Engineer: The target is an Acb2/Tad1 hairpin domain-containing protein, or possibly one domain of it: MTKGEYRVGVTFNPSGDDQVAEIKSAAARLIDLIEGIATHSTSRVAIDDEASRERGRLKALAQTATEEAAMWAVKAATKPNRKEA

The starting binder is an antibody Fv, numbered sequentially along each chain: VH: DVQLQESGPSLVKPSQTLSLTCSVTGDSITNGIWSWIRKFPGNRLEYMGYVFSETFLAYNPSLKSRISITRDTSKNQYYLDLNSVTTEDTATYYCANYSGEYWGQGTLVTVSA VL: DIVLTQSPATLSVTPGNSVSLSCRASQSVSNRLHWYQQKSHESPRLLIKAASELMSGIPSRFSGSGSGTDFTLSINSVETEDFGMYFCQQRYRRPKTFGGGTKLEIK

Where does it sit?

Analyst: On a target loop containing Ser15 and Asp17 and the following helix, from Asp18 to Arg29, with Met1 and Glu5 nearby. Every structure is computed, and each verdict on binding is a prediction from a modeled interface, not a measurement.

Engineer: Heavy-chain Ser53, in CDR-H2, hydrogen-bonds to target Glu5. What does Ser53 to Asp do?

Analyst: Predicted binding is greatly reduced, and no reliable pose emerges. A larger, negative side chain probably sits poorly beside Glu5.

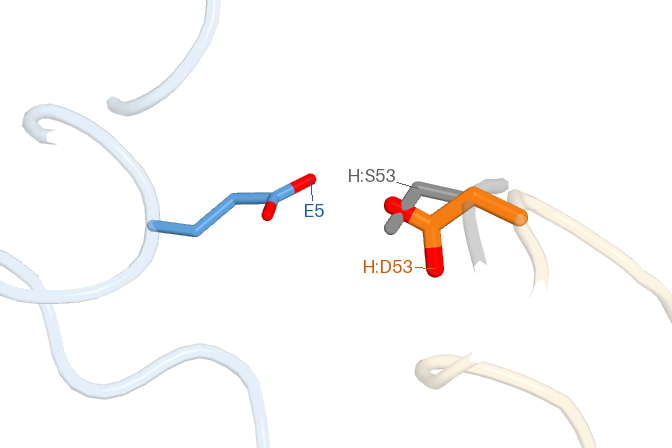
Heavy-chain Ser53 to Asp near Glu5, with the old side chain gray, the new one orange and target residues blue. Here and below, any dashes link polar atoms that lie close in one sampled model; a bond that most other predictions lack is treated as absent in the text.

Engineer: Next come heavy-chain Phe56 to Leu and Tyr98 to Thr. Phe56 rests on target Val10, Ala21, Lys24 and Ser25; Tyr98, in CDR-H3, on Asp18, Ala21 and Glu22.

Analyst: The pair badly underperforms in silico, with no trustworthy placement. Removing both rings may cost too much packing, but their effects cannot be separated.

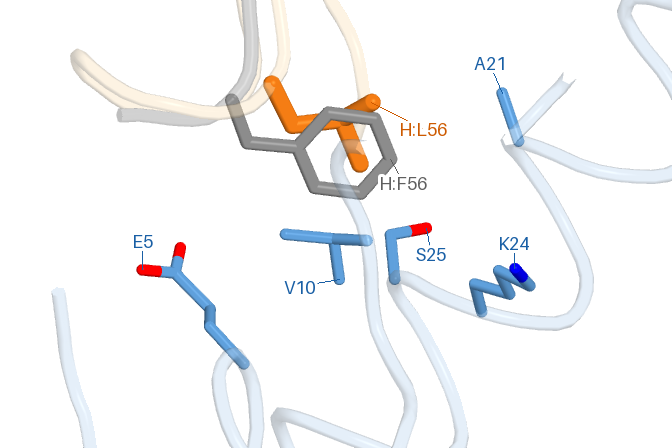
Heavy-chain Phe56 to Leu, with target Glu5, Val10, Ala21, Lys24 and Ser25.

Engineer: And heavy-chain Thr55 to Ile with light-chain Lys96 to Asn? Thr55 touches target Met1 and hydrogen-bonds to Glu5, while Lys96 lies against Asp18.

Analyst: This is predicted to be strongly deleterious, and the pose is uncertain. Losing either the hydroxyl near Glu5 or the charge near Asp18 could be responsible.

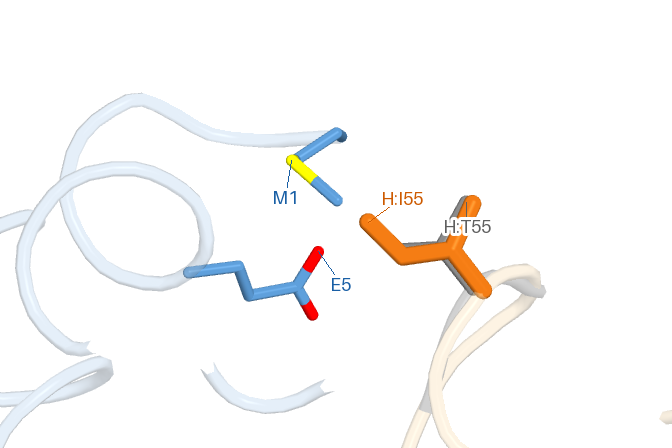
Heavy-chain Thr55 to Ile, overlaid on the earlier design's pose, with target Met1 and Glu5.

Engineer: Light-chain Tyr92, in CDR-L3, leans on target Asp17. What about Tyr92 to Lys?

Analyst: Predicted binding is improved, making this the incumbent, the best design so far. Lys92 forms a salt bridge and a backbone hydrogen bond with Asp17. A positive charge likely suits that carboxylate better than a ring.

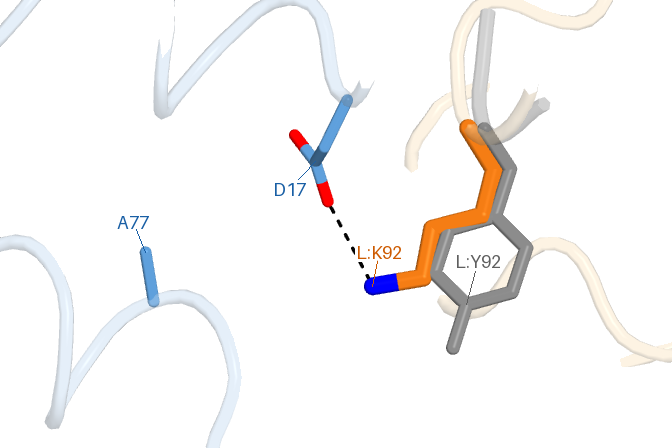
Light-chain Tyr92 to Lys, with target Asp17 and Ala77.

Engineer: Now light-chain Arg91 to Thr. The arginine meets target Asp18 through packing, a salt bridge and a backbone hydrogen bond.

Analyst: It is inferior by the score. Thr91 keeps the packing and backbone bond but loses the salt bridge. Light-chain Lys96 and heavy-chain Tyr98 gain bonds to Asp18, apparently without compensating fully.

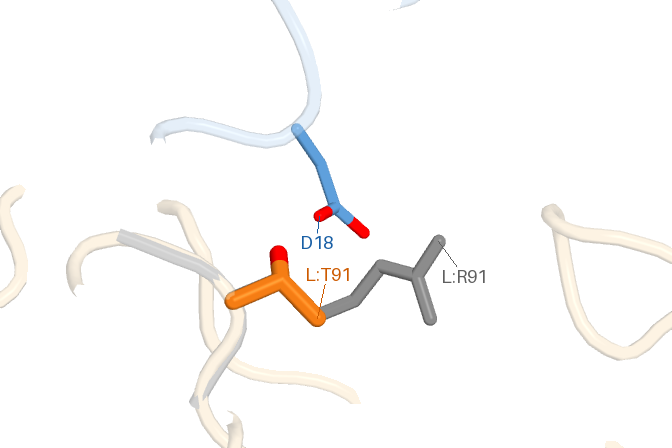
Light-chain Arg91 to Thr, with target Asp18.

Engineer: Back at the hydrogen bond to target Glu5, how does heavy-chain Ser53 to Asn fare?

Analyst: It is predicted to weaken binding sharply. The bond survives, but heavy-chain Ile33 loses target Ser25 and Phe56 loses Lys24. Since neutral Asn suffers as Asp does, size may matter beyond charge.

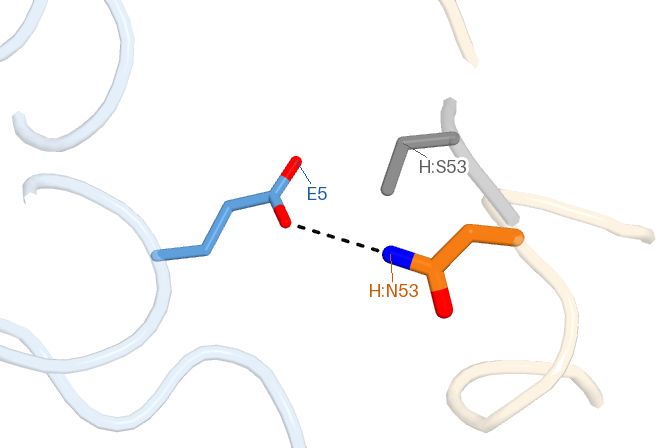
Heavy-chain Ser53 to Asn, with target Glu5.

Engineer: Heavy-chain Ala58 has no consistent contact with the target. What happens with Ala58 to Glu?

Analyst: It outperforms the incumbent in silico and replaces it. Glu58 only grazes target Asn13 and Gly16, but light-chain Arg94 gains a hydrogen bond to the Pro14 backbone. The benefit may be indirect, through positioning that arginine.

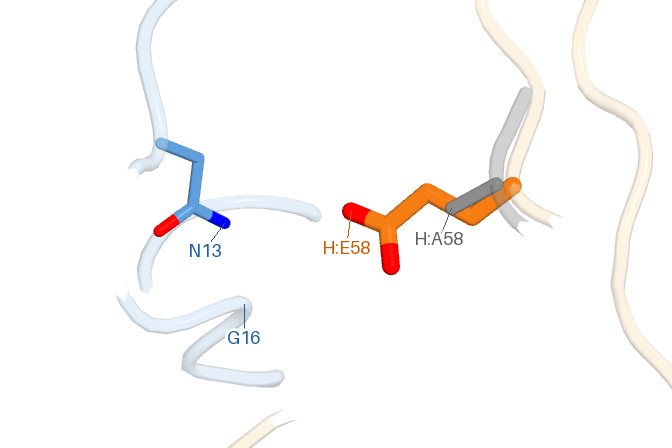
Heavy-chain Ala58 to Glu, with target Asn13 and Gly16.

Engineer: Consider heavy-chain Asn31 to His with Phe56 to Met. Asn31, in CDR-H1, packs and hydrogen-bonds with target Arg29; Phe56 covers the patch around Val10 and Ala21.

Analyst: Together they are predicted to be beneficial, and both carry forward. His31 preserves the Arg29 interactions, and Met56 touches Val10, Ala21 and Ser25, though not Lys24. These contacts don't explain the gain, and neither mutation can be credited alone.

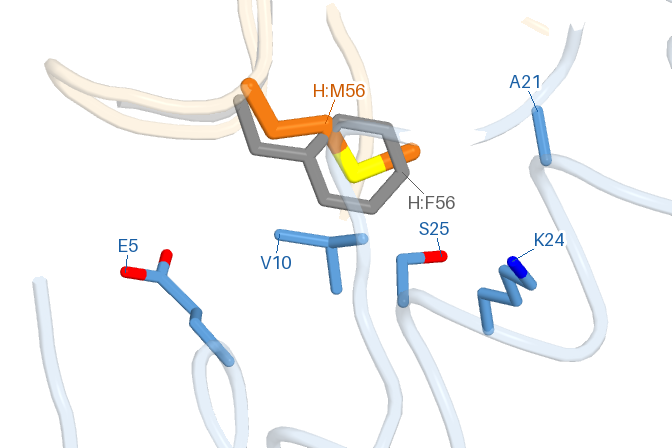
Heavy-chain Phe56 to Met, with target Glu5, Val10, Ala21, Lys24 and Ser25.

Engineer: Light-chain Arg94 now hydrogen-bonds to the target backbone at Asn13, Pro14 and Ser15, and rests on Gly16. What of Arg94 to Pro?

Analyst: Predicted binding is steeply reduced. Only the Gly16 contact remains, although light-chain Lys96 gains packing against Asp18. Proline has neither a backbone NH nor side-chain donors, which probably costs the grip on this loop.

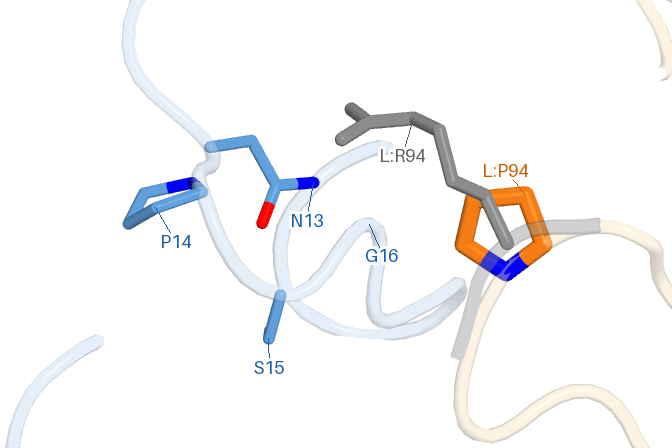
Light-chain Arg94 to Pro, with target Asn13, Pro14, Ser15 and Gly16.

Engineer: Suppose heavy-chain His31 to Phe accompanies light-chain Lys92 to Tyr. His31 hydrogen-bonds to target Arg29, and Lys92 pairs with Asp17.

Analyst: That variant underperforms in silico. Phe31 packs against Arg29 and Leu33 without the hydrogen bond. Tyr92 keeps the backbone bond to Asp17 but not the salt bridge, and light-chain Arg32 loses its bridge to Asp18. The earlier gain with Lys92 suggests the reversal contributes; Phe31's share is unclear.

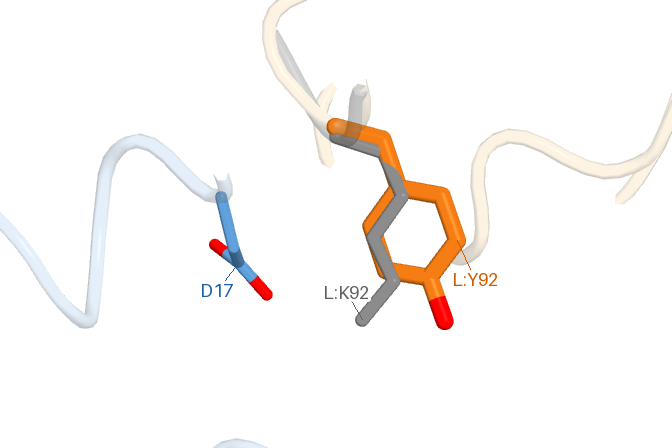
Light-chain Lys92 to Tyr, with target Asp17.

Engineer: Heavy-chain Ile33 sits against target Ala21 and Ser25. How about Ile33 to Thr?

Analyst: The mutation is predicted to be deleterious. Thr33 loses Ala21 and just brushes Ser25, so it may be too short or too polar.

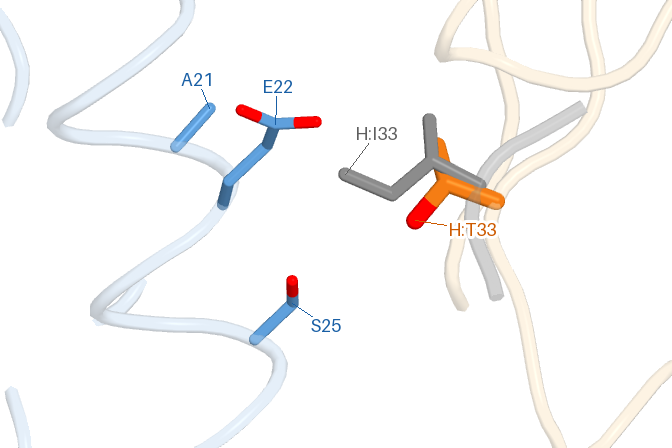
Heavy-chain Ile33 to Thr, with target Ala21, Glu22 and Ser25.

Engineer: And heavy-chain Ile33 to Val, at those same contacts?

Analyst: It is also inferior by the score. Valine is nonpolar yet loses the same packing, which points to reach as the shared problem.

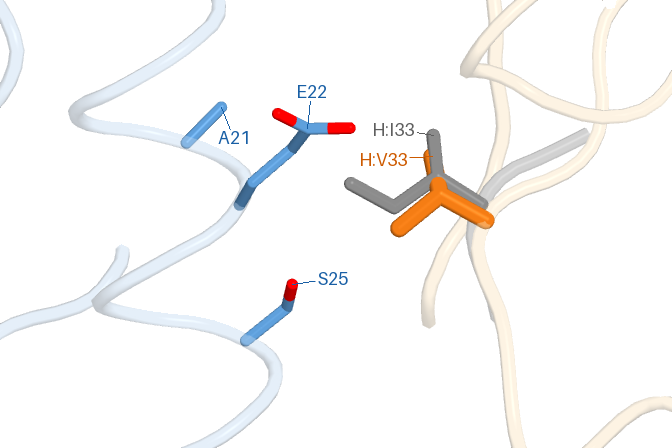
Heavy-chain Ile33 to Val, with target Ala21, Glu22 and Ser25.

Engineer: Take heavy-chain Thr55 to Glu with light-chain Arg94 to Met. Thr55 engages target Met1 and Glu5, and Arg94 the loop from Asn13 to Gly16.

Analyst: The combination is predicted to weaken binding greatly. Glu55 keeps Met1 but loses the bond to Glu5, which it may repel. Met94 retains only the backbone bond to Ser15. Either change could account for the drop.

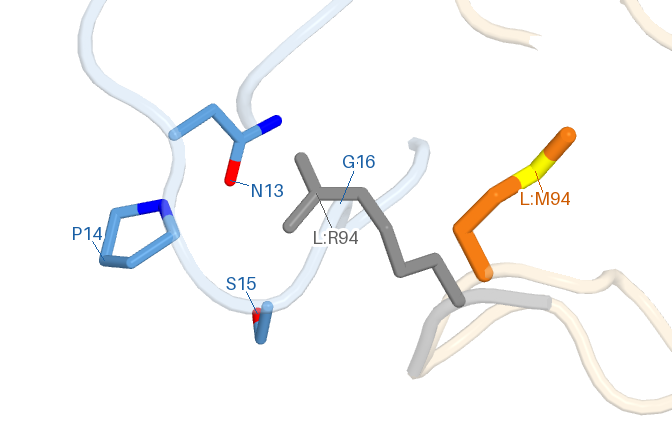
Light-chain Arg94 to Met, with target Asn13, Pro14, Ser15 and Gly16.

Engineer: What about heavy-chain Tyr98 to Asn, replacing the ring against target Asp18, Ala21 and Glu22?

Analyst: Predicted binding is essentially unchanged, so the incumbent stays. Asn98 hydrogen-bonds to Asp18 and Glu22, and heavy-chain Ile33 reaches Glu22. Light-chain Lys96 gains a salt bridge to Asp18 as Arg32 loses one. The new interactions seem to offset the lost packing.

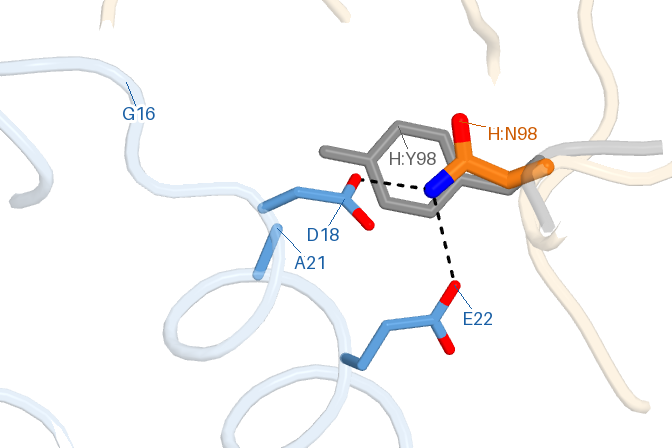
Heavy-chain Tyr98 to Asn, with target Gly16, Asp18, Ala21 and Glu22.

Engineer: Then heavy-chain Ser53 to Lys with light-chain Arg94 to Asn? Ser53 bonds to target Glu5, and Arg94 to the loop backbone.

Analyst: This is far inferior by the score. Lys53 forms salt bridges with target Glu5 and Asp32, but heavy-chain Ile33 and Met56 lose packing on the helix. Asn94 keeps only the Ser15 backbone bond. Crowding at 53 and a weaker hold on the loop are both plausible.

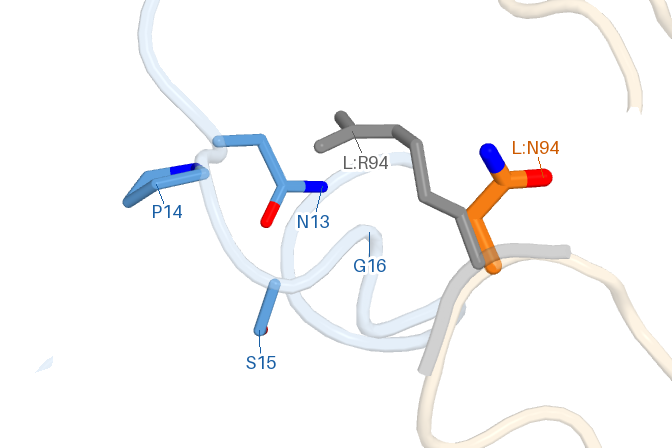
Light-chain Arg94 to Asn, with target Asn13, Pro14, Ser15 and Gly16.

Engineer: Light-chain Arg32, in CDR-L1, forms salt bridges with target Asp17 and Asp18 and hydrogen-bonds to Gln19 and the Ala77 backbone. What does Arg32 to Met do?

Analyst: It is predicted to be highly deleterious. Met32 touches Asp17, Asp18 and Gln19 without any of those bonds, and light-chain Lys92 loses its backbone bond to Asp17. Length without charge appears insufficient here.

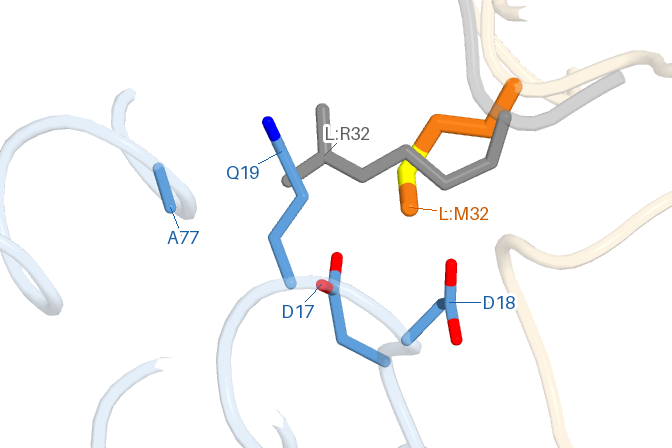
Light-chain Arg32 to Met, with target Asp17, Asp18, Gln19 and Ala77.

Engineer: Which design is best overall?

Analyst: The one carrying heavy-chain Asn31 to His, Phe56 to Met and Ala58 to Glu, plus light-chain Tyr92 to Lys. It far outperforms the start in silico, with a confidently modeled interface.

Its sequence is: VH: DVQLQESGPSLVKPSQTLSLTCSVTGDSITHGIWSWIRKFPGNRLEYMGYVFSETMLEYNPSLKSRISITRDTSKNQYYLDLNSVTTEDTATYYCANYSGEYWGQGTLVTVSA VL: DIVLTQSPATLSVTPGNSVSLSCRASQSVSNRLHWYQQKSHESPRLLIKAASELMSGIPSRFSGSGSGTDFTLSINSVETEDFGMYFCQQRKRRPKTFGGGTKLEIK

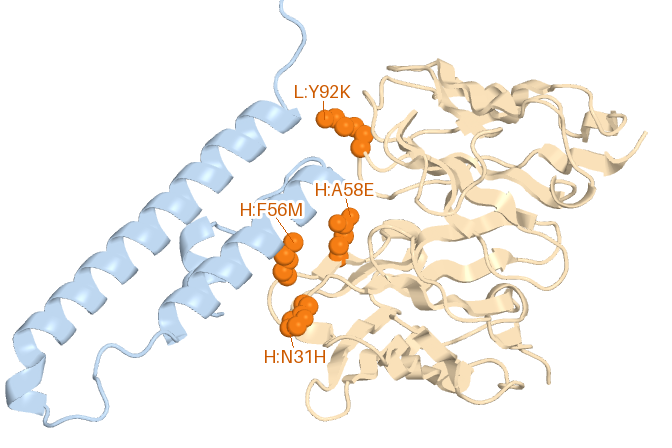
The final complex, with the target pale blue, the binder pale orange and side chains that differ from the start as orange spheres.

Engineer: So what does this target want?

Analyst: On the light chain, the predictions favor positive charge: Arg32, Arg91 and Lys92 around target Asp17 and Asp18, and Arg94 donating hydrogen bonds to the loop backbone.

On the heavy chain, they favor small Ser53 beside target Glu5 and full-length Ile33 against Ala21 and Ser25. Glu58 helps, perhaps indirectly, and position 98 accepts Tyr or Asn. His31 at Arg29 and Met56 on the Val10 patch are supported only as a pair, while Thr55's hydroxyl looks useful but is never changed alone.

They disfavor removing those light-chain charges, shortening heavy-chain 33 or enlarging heavy-chain 53, even when the larger residue still bonds to Glu5.